User: The target is Host factor-I protein, and the binder is a nanobody; residues in both are numbered straight along the chain shown.
Target: MKYMHMFFDSILMYLEHYEMPCTFVLSNGKPLKGKVVGRDKYMIYVETEEKQHFLFKSNVMDVIPNEKIDLKTAKESVKNHLSKKTRSGI
Starting nanobody: DVQLQESGGGLVQAGGSLRLSCAASGSVDSIISIGWWRQAPGKEREFVARIGYMGSTELADSVKGRFTISIDSAENTLALQMNRLKPEDTAVYYCFAGALGLYWGQGTQVTVSS

Structure prediction before any mutation:
């Protein structure tokens, strides 16, 4: 539990890269269905069918990917993709 | 998957204190947030307290100043210290975790008598 920020950030990178639809459970318990289209240190940029949302990471109770993912494989894949993206100049 | 086990519920007089614990096991490294909800008879389940990203805490307005939430990361346990208890705090208290899906404990009864 002491590494909750590291795990959450890794999953957000995975969801953004694969454009995987997911459900965010917000701090009030309300679901928000969409996909990650960006993020920064404190926020997640989520696109729904209707509009874009900017969510503070601290206000998210959970994120539920639409497909089950292998966490070990997802972490390794995101690491490799991030290395390629960094080399290409972002 | 995450398994959650609550303990520490019971009967207490108004003005008293009680400490709930929640032991987390299984895929605990997947936990994004962990906290407490409660449900009184005939009411909807309501938020009580949560610890999330970077250790941020949030408490429901109805319990601020009376309840304190904390984590023992070495033992993977969540605690809820409940002080100055009121009859309105009577409910089943559920530990929850967000870990790519919501996981709930079975609940522990807290009864506050006047």
């Amino acid at each position: 539990m002491k590494y909750m920020h590291m795990f959450f950030d890794s999953i957000l990178m995975y969801l953004e890269h694969y454009e995987m639809p997911c459900t965010f459970v917000l701090s009030n318990g309300k679901p928000l269905k969409g996909k990650v289209v960006g993020r920064d240190k404190y926020m997640i940029y989520v696109e729904t069918e209707e509009k874009q949302h900017f969510l503070f990471k601290s206000n998210v109770m959970d994120v539920i990917p639409n497909e089950k993912i292998d966490l070990k494989t997802a972490k390794e894949s995101v690491k490799n993709h991030l290395s390629k993206k960094t080399r290409s100049g972002i | 998957d995450v398994q959650l086990q609550e303990s520490g519920g019971g009967l207490v007089q108004a003005g008293g204190s009680l400490r709930l614990s929640c032991a987390a096991s299984g895929s605990v490294d997947s936990i994004i947030s962990i906290g407490w909800w409660r449900q009184a008879p005939g009411k909807e389940r309501e938020f009580v307290a949560r610890i999330g990203y970077m250790g941020s805490t949030e408490l429901a307005d109805s319990v601020k100043g009376r309840f304190t939430i904390s984590i023992d990361s070495a033992e993977n346990t969540l605690a809820l210290q409940m002080n100055r208890l009121k009859p309105e705090d009577t409910a089943v208290y559920y530990c929850f975790a967000g870990a790519l899906g919501l996981y709930w404990g079975q609940g522990t009864q807290v009864t506050v008598s006047s």
Structures and outcomes here are all computed, not measured, so a real experiment could disagree. The first step makes three swaps at once: Ile51Leu and Ser56Arg in CDR2, and Leu100Met in CDR3. If this variant were made, would it lose grip on the target?

Advisor: Yes, its grip is predicted to loosen, so the starting design stays the reference. Leu100 packs on the target's Phe7, Ile11 and Val63, and its backbone hydrogen-bonds to Asp62. Met100 keeps that bond and Phe7, but exchanges Ile11 and Val63 for Pro65, Ile69 and Leu71. Arg56 now packs on Ser58, which Ser56 only grazed, while Leu51 sits lightly near Met4, as Ile51 did. Ile32 also picks up Asp62. These contacts are rearranged rather than plainly lost, so they don't explain the result.

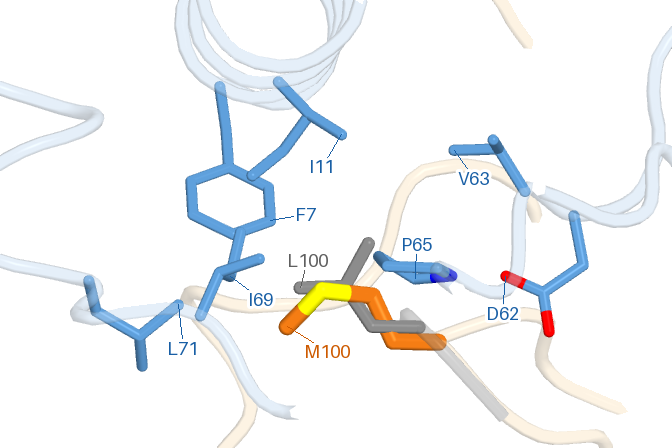
Leu100Met, with the old side chain in gray, the new one in orange and the target's residues, including Phe7, Ile11 and Val63, in blue. The close-ups each come from a single predicted structure, whose polar contacts are dashed; the text follows the consensus of the predictions, so the two can differ.

User: Next come Ile34Ala in CDR1 with Gly101Asn and Leu102Ser in CDR3. In the computational model, does Ile34Ala + Gly101Asn + Leu102Ser tighten or loosen the complex?

Advisor: It loosens the modelled complex by a wide margin, and the reference is unchanged. Ile34 packs on the target's Met1, Leu102 packs on Asp62, and Gly101 hydrogen-bonds to Asp62 through its backbone. With the swaps, the model finds no placement it trusts, so there are no new contacts to read. A likely factor is that Ala34 and Ser102 offer less greasy surface than the residues they replace, but the three swaps can't be separated.

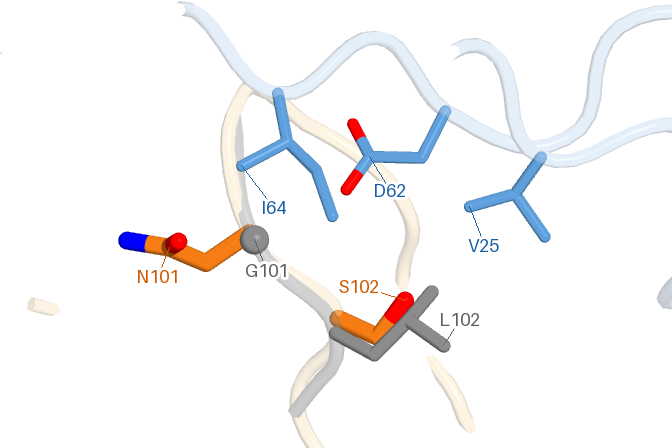
Gly101Asn and Leu102Ser laid onto the earlier design's pose, near the target's Val25, Asp62 and Ile64.

User: Now Ile32Trp in CDR1, Ser56Ala in CDR2 and Gly101Glu in CDR3. Better, worse or a tie?

Advisor: Worse, and by a large predicted margin; the reference holds. Ile32 rests on the target's Phe7 and Phe8, Ser56 sits lightly by Ser58, and Gly101 makes its backbone bond to Asp62. The variant has no reliable modelled pose. Glu101 would bring a negative charge close to the negative Asp62, which may contribute, though nothing here isolates it from the much bulkier Trp32.

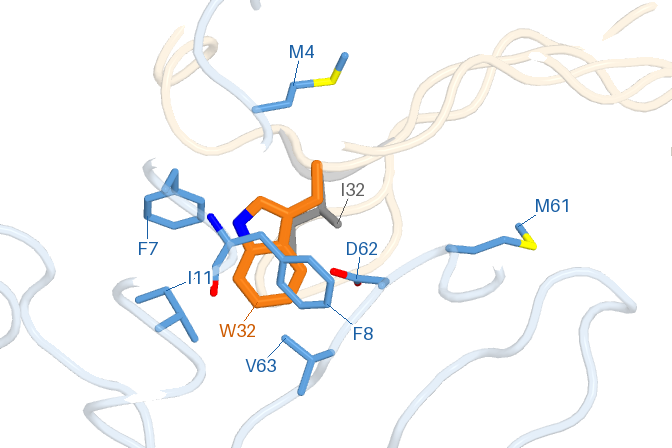
Ile32Trp laid onto the earlier design's pose, near the target's Phe7, Phe8 and Asp62.

User: The next step is Ile34Asn in CDR1 with Tyr53Gly and Met54Leu in CDR2. Does it improve complementarity at the interface?

Advisor: No, binding is predicted to worsen greatly, so the reference stays put. Tyr53 is a busy residue: it packs on the target's His5, Phe8, Asp9 and Lys57 and hydrogen-bonds to Asp9. Beside it, Met54 packs on His5, while Ile34 covers Met1. The model can't place the variant with confidence. Gly53 has no side chain to replace those Tyr53 contacts, which probably hurts, whatever the other two swaps add.

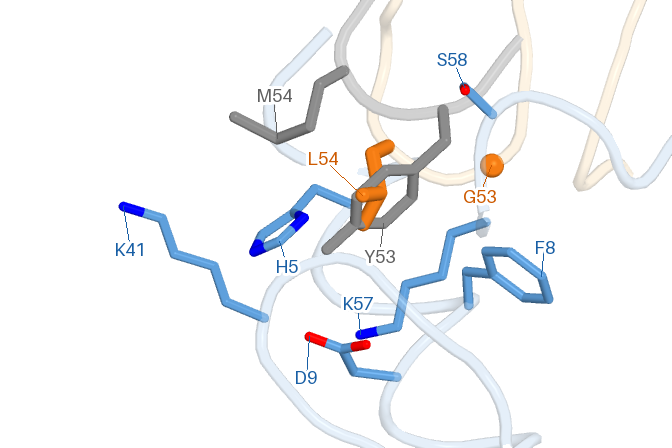
Tyr53Gly and Met54Leu, near the target's His5, Phe8, Asp9 and Lys57.

User: Take Ile32Val in CDR1, Tyr53Asp in CDR2 and Leu100Arg in CDR3. Stronger binder, weaker binder, or no change?

Advisor: Weaker binder, with a large predicted drop, and the reference is kept. The swaps touch Ile32 on the target's Phe7 and Phe8, Tyr53 on its patch around His5 and Phe8, and Leu100 on Phe7, Ile11 and Val63. No dependable pose emerges. Arg100 would put a charge among greasy target side chains, a plausible cost, but the blame can't be divided among the three.

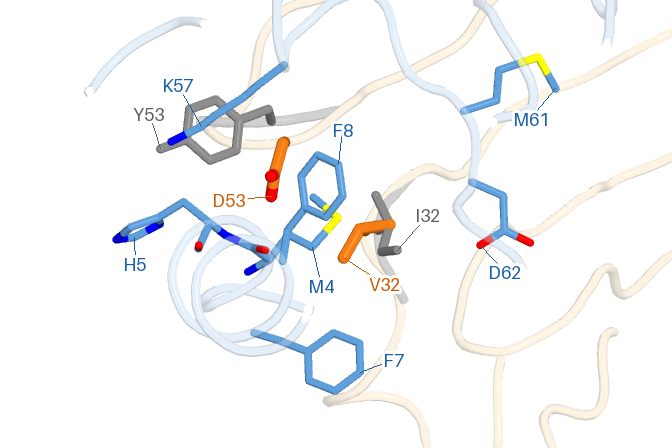
Ile32Val and Tyr53Asp laid onto the earlier design's pose, near the target's His5, Phe7, Phe8 and Lys57.

User: Now Val28Thr in CDR1, Tyr53Phe in CDR2 and Leu100Tyr in CDR3. If this variant were made, would it lose grip on the target?

Advisor: No, its grip is predicted to tighten, and all three swaps enter the reference. Phe53 gives up Tyr53's contacts with the target's Asp9, including the hydrogen bond, but keeps His5, Phe8 and Lys57 and adds Ser58. Tyr100 holds Ile11, Val63 and the backbone bond to Asp62, and trades Phe7 for Phe8 and Leu71. Thr28 loses Val28's light touch on Met1.

Neighbors shift too. The binder's Asp29 now packs on Phe7 and forms a salt bridge with Lys75, and Ser30 hydrogen-bonds to Lys75. In exchange, Ser30 and Ile32 leave Phe7, and Met54 leaves His5. The broad aromatic ring of Tyr100 may suit this greasy patch, though the gain belongs to the set.

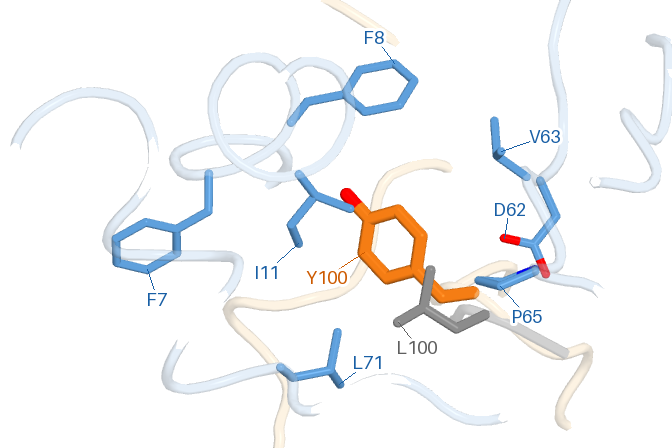
Leu100Tyr, near the target's Phe7, Phe8, Ile11, Val63 and Leu71.

User: From that reference, try Ser30Val and Ile31Leu in CDR1 with Gly55Asp in CDR2. Does the modelled complex tighten or loosen?

Advisor: It tightens in the model, so these three swaps are carried forward as well. Val30 packs on the target's Lys75, where Ser30 made a hydrogen bond. Leu31 repeats what Ile31 did, packing on Met1 and Met4 with a backbone-to-backbone bond to His5. Asp55, like Gly55, is only lightly in touch with His5. Elsewhere Ile32 gains Val63 and Tyr100 lets go of Phe8. Such small changes don't account for the improvement.

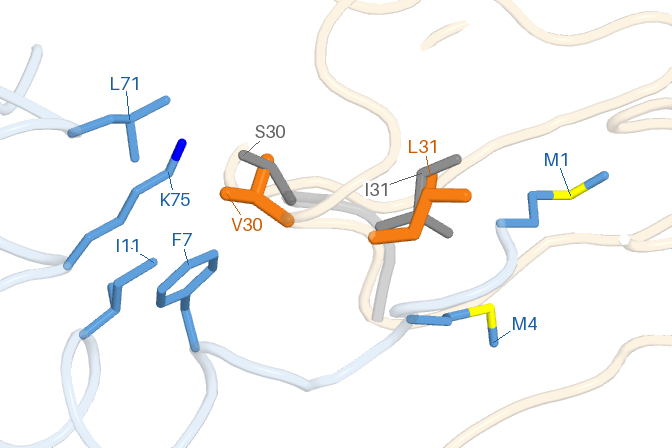
Ser30Val and Ile31Leu, near the target's Met1, Met4 and Lys75.

User: Next is Ile32Ser in CDR1, Phe53Thr in CDR2 and Phe96Trp in CDR3. Better, worse or a tie?

Advisor: Worse, by a large margin in the predictions, and the reference is untouched. Ile32 packs on the target's Phe8, Asp62 and Val63, and Phe53 on His5, Phe8 and Lys57; each also makes a backbone hydrogen bond to His5. Phe96 packs on Met61. The variant yields no trustworthy pose. Ser32 and Thr53 are smaller and more polar, so they probably cover Phe8 poorly, with the share due to Trp96 unknown.

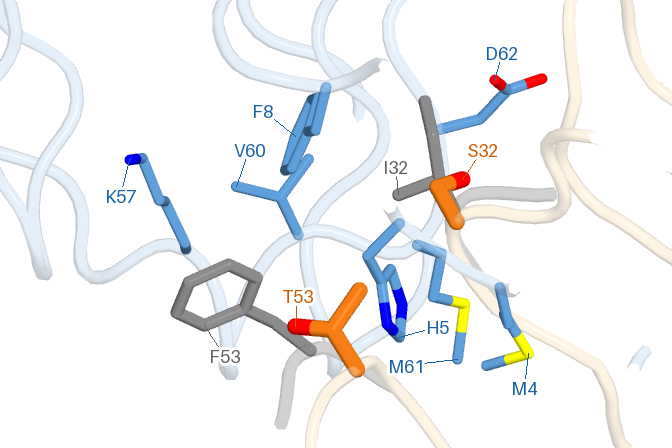
Ile32Ser and Phe53Thr laid onto the earlier design's pose, near the target's His5, Phe8 and Lys57.

User: What about Asp29Thr in CDR1 with Arg50Tyr and Ser56Ala in CDR2? Does it improve complementarity?

Advisor: No, binding is expected to be much worse, and the reference remains. Asp29 packs on the target's Phe7 and forms the salt bridge with Lys75. Arg50 packs on Met61, and its side chain hydrogen-bonds to the backbone of Ser58, which Ser56 barely meets. The model gives no firm placement for the variant. Thr29 has no charge to pair with Lys75, which may be part of the loss; the Arg50 swap could matter as much.

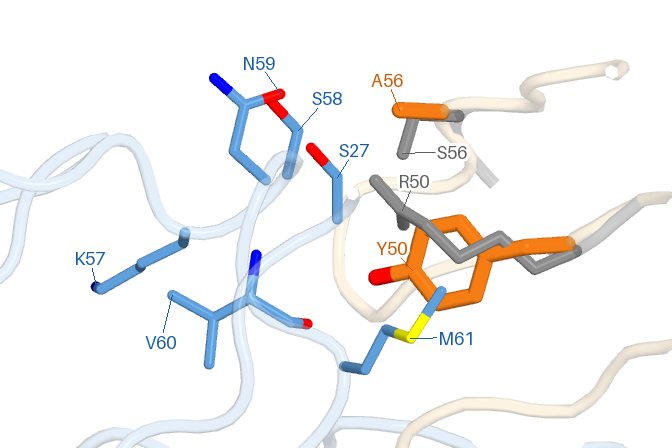
Arg50Tyr and Ser56Ala laid onto the earlier design's pose, near the target's Ser58 and Met61.

User: Now Met54Ala and Glu58Gln in CDR2 with Leu102Arg in CDR3. Stronger binder, weaker binder, or no change?

Advisor: Stronger binder, according to the predictions, and the reference takes on all three swaps. Yet the contacts look thinner. Met54 packed on the target's Tyr42, while Ala54 only brushes His5. Gln58 stays as lightly placed by Ser27 as Glu58 was. Leu102 packed on Asp62 and Ile64 and made a backbone bond to Asp62; Arg102 keeps only Ile64. Ile32 gains Met61 as Trp37 loses it. Arg102's positive charge near Asp62 may help, but no salt bridge appears, so the gain is largely unexplained.

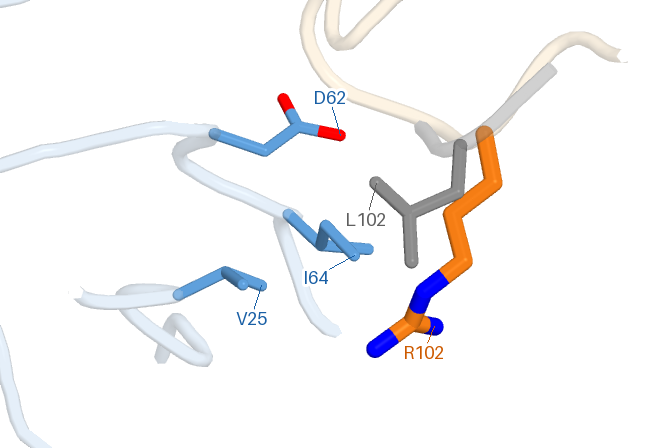
Leu102Arg, near the target's Val25, Asp62 and Ile64.

User: From there, Arg50Gln in CDR2 joins Tyr100Lys and Gly101Ser in CDR3. Would this variant lose grip on the target?

Advisor: Yes, its grip is predicted to loosen severely, so the reference doesn't move. Arg50 holds the backbone of the target's Ser58 and packs on Met61. Tyr100 packs on Ile11 and Val63, and both it and Gly101 make backbone bonds to Asp62. None of this can be traced in the variant, which lacks a confident pose. Lys100 would set a charge against greasy Ile11 and Val63, a likely handicap, although the other swaps may share in it.

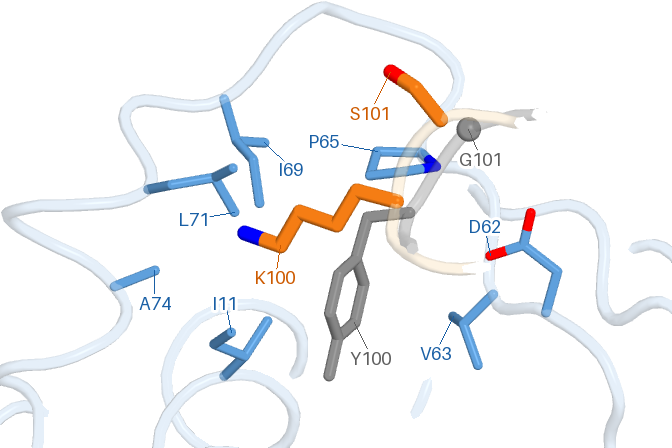
Tyr100Lys and Gly101Ser laid onto the earlier design's pose, near the target's Ile11, Asp62 and Val63.

User: Consider Phe53Tyr in CDR2 with Tyr100Phe and Arg102Phe in CDR3. Does the modelled complex tighten or loosen?

Advisor: It loosens in the model, and the reference is retained, even though contacts are added. Tyr53 keeps all of Phe53's contacts and gains a side-chain hydrogen bond to the backbone of the target's Lys41. Phe100 keeps Ile11, Val63 and the bond to Asp62, and adds Phe8 and Leu15. Phe102 packs on Val25 as well as Ile64. Asp29 gains backbone bonds to Met6 and Phe7, and Ile32 reaches Val60. The contact list doesn't explain the loss, a reminder that more contacts need not mean a better prediction.

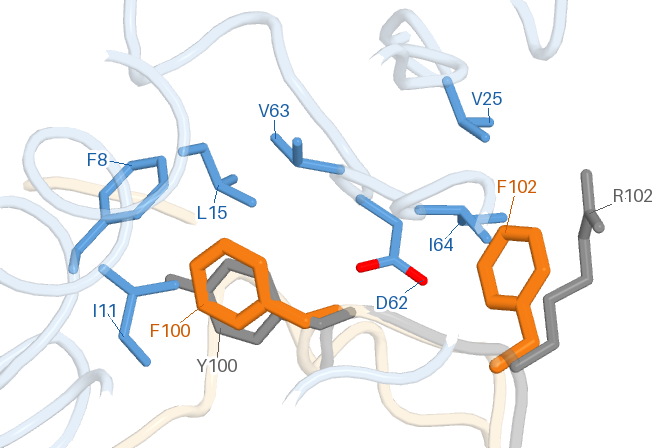
Tyr100Phe and Arg102Phe, near the target's Phe8, Ile11, Leu15, Val25 and Ile64.

User: Next, Ser33Phe in CDR1, Ile51Val in CDR2 and Tyr100Met in CDR3. Better, worse or a tie?

Advisor: Worse, with a large predicted loss; the reference carries on. Ser33 packs on the target's Met61, and its side chain hydrogen-bonds to that residue's backbone. Ile51 lies lightly by Met4, and Tyr100 covers Ile11 and Val63. The variant's pose is too uncertain to read. Phe33 can't make Ser33's side-chain hydrogen bond, which may count against it, but Met100 is a suspect too.

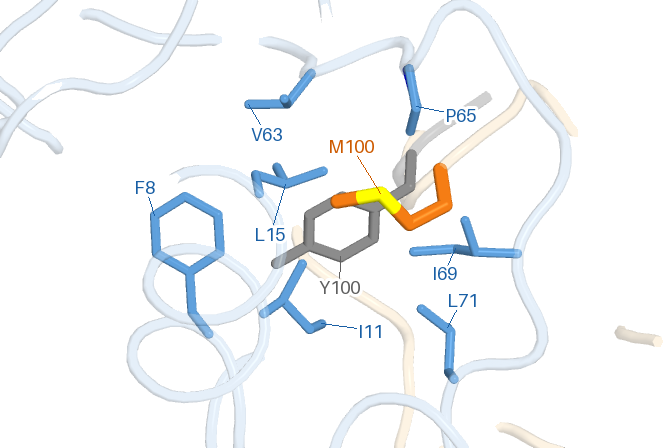
Tyr100Met, near the target's Phe8, Ile11, Val63 and Leu71.

User: Now Ala54Pro in CDR2 with Phe96Arg and Tyr100Asn in CDR3. Does it improve complementarity?

Advisor: No, binding is predicted to fall sharply, and the reference stands. Ala54 hardly meets the target's His5, but Phe96 packs on Met61 and Tyr100 on Ile11 and Val63. The model offers no pose worth trusting. Asn100 is smaller and more polar than Tyr100, so it probably covers that greasy patch less well; Arg96 and Pro54 could also contribute.

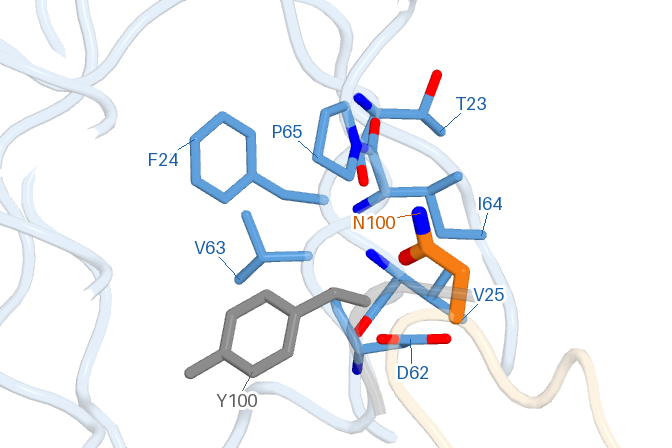
Tyr100Asn laid onto the earlier design's pose, near the target's Asp62, Val63 and Ile64.

User: Try Leu31Ile in CDR1, Phe53Tyr in CDR2 and Arg102Leu in CDR3. Stronger binder, weaker binder, or no change?

Advisor: Weaker binder, by the model's estimate, so the reference is kept. Ile31 holds the target's Met4 but not Met1, and shows a backbone bond to His5. Tyr53 matches Phe53's contacts, with no partner listed for its added hydroxyl. Leu102 packs on Asp62 and Ile64, where Arg102 has only Ile64. Trp37 gains Met61 and Tyr100 gains Phe8, while Ile32 loses Met61. Losing Arg102's positive charge near Asp62 may matter, but the contacts leave this open.

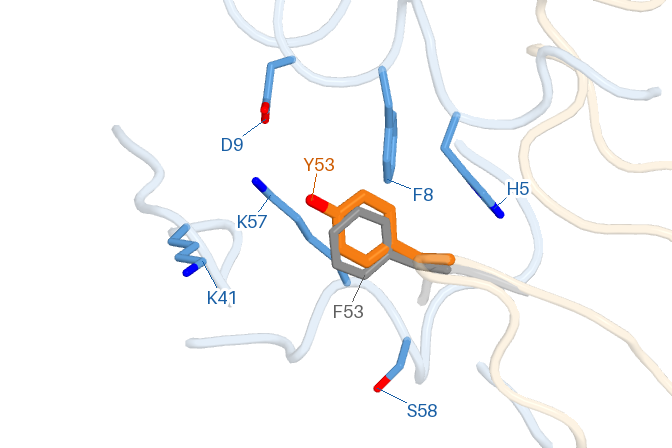
Phe53Tyr, near the target's His5, Phe8, Lys41 and Lys57.

User: And Ser33Phe in CDR1 with Phe53Tyr and Gln58Leu in CDR2? Would it lose grip?

Advisor: Yes, its predicted grip loosens greatly, and the reference is unchanged. This time there is a pose to inspect. Phe33 still packs on the target's Met61 but loses Ser33's hydrogen bond to its backbone. Tyr53 keeps His5, Phe8 and Lys57 but not the backbone bond to His5, and Leu58 no longer meets Ser27. Ile32 and Arg50 both come away from Met61, while Tyr100 gains Phe8. The bulk of Phe33 may disturb the area around Met61, though the swaps were made together.

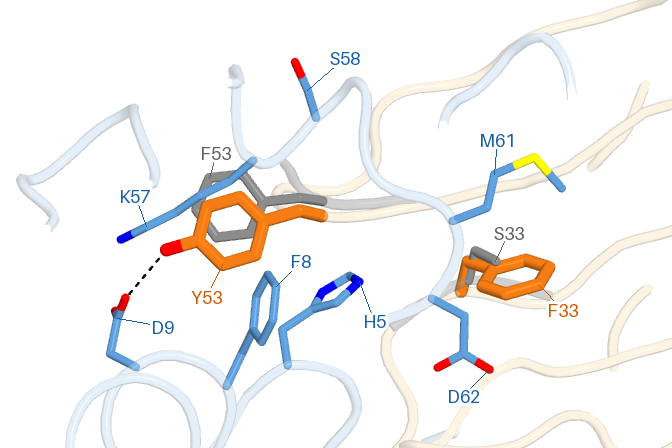
Ser33Phe and Phe53Tyr, near the target's His5, Phe8, Lys57 and Met61.

User: Next, Thr28Phe and Ser33Met in CDR1 with Arg102Val in CDR3. Does the modelled complex tighten or loosen?

Advisor: It loosens by a large margin in the model, leaving the reference as it is. Thr28 only skims the target's Met1 and Met4, Ser33 bonds to the backbone of Met61, and Arg102 packs on Ile64. The variant has no settled pose. Met33, like Phe33, lacks a side chain that could replace Ser33's hydrogen bond, a reasonable partial explanation that the other two swaps keep uncertain.

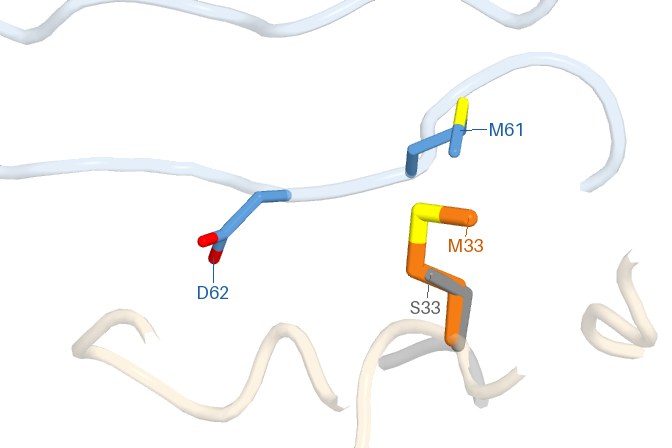
Ser33Met laid onto the earlier design's pose, near the target's Met61 and Asp62.

User: Then Leu31Gln and Ile32Leu in CDR1 with Tyr100Ala in CDR3. Better, worse or a tie?

Advisor: Worse, and far worse in the predictions; the reference survives. Leu31 packs on the target's Met1 and Met4. Ile32 packs on Phe8, Met61, Asp62 and Val63, with a backbone bond to His5, and Tyr100 covers Ile11 and Val63. The variant can't be placed reliably. Ala100 is too small to cover what Tyr100 does, which probably costs binding, alongside any effect of Gln31 and Leu32.

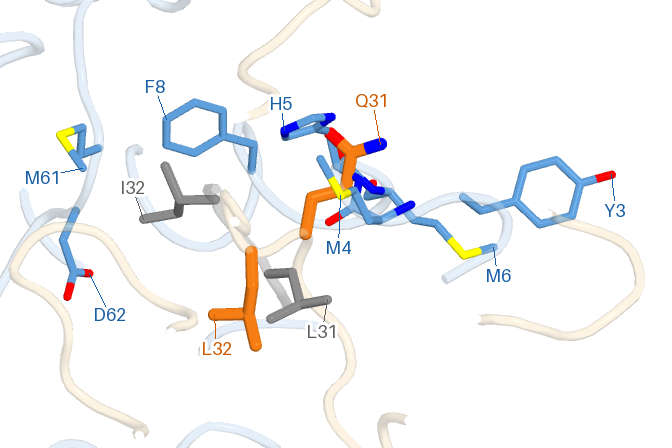
Leu31Gln and Ile32Leu laid onto the earlier design's pose, near the target's Met4, His5, Phe8 and Met61.

User: Which design is the overall best, then?

Advisor: It is the reference reached with Met54Ala + Glu58Gln + Leu102Arg, built on the two earlier sets of accepted swaps. It is predicted to bind far better than the starting nanobody.
Final nanobody: DVQLQESGGGLVQAGGSLRLSCAASGSTDVLISIGWWRQAPGKEREFVARIGFADSTQLADSVKGRFTISIDSAENTLALQMNRLKPEDTAVYYCFAGAYGRYWGQGTQVTVSS

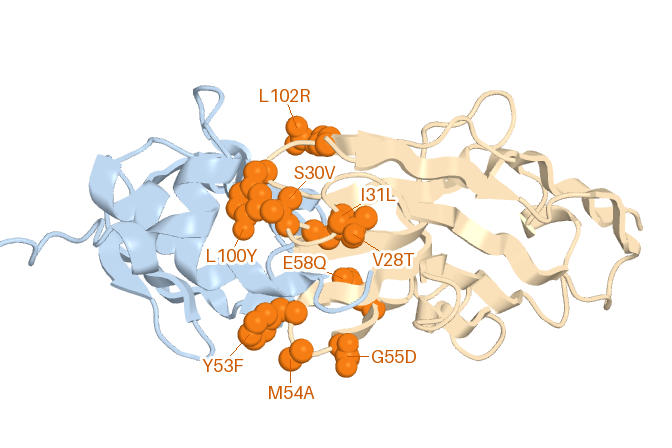
The whole final complex, with the target in pale blue, the binder in pale orange and the side chains that differ from the start as orange spheres.

User: What does this target want from a binder?

Advisor: The predictions favor a greasy, partly aromatic surface with a few well-placed polar anchors. At position 100, Tyr covers the target's Ile11 and Val63; Lys, Arg, Asn, Ala and Met all appear in losing sets, so charged or small residues are poor bets there. Position 53 favors an aromatic ring against His5, Phe8 and Lys57. Phe is in the best design, Tyr keeps most of the contacts without appearing in a later gain, and Gly, Asp and Thr fall in heavy losses.

Ile32, Leu31 and Phe96 supply more greasy cover, over Phe8, Met1, Met4 and Met61. For the anchors, keep Ser33 and Arg50, whose side chains reach the backbones of Met61 and Ser58, and Asp29, which pairs with Lys75. Keep Gly101 too, beside Asp62: Asn, Glu and Ser there all come in losing sets. Arg102 is favored over the Phe, Leu and Val tried later, for reasons the contacts don't settle.

Every step combined three swaps, so these are preferences, not proof about single residues. The safest reading is to protect the anchors, keep charge off the greasy patch, and not judge a variant by its number of contacts alone.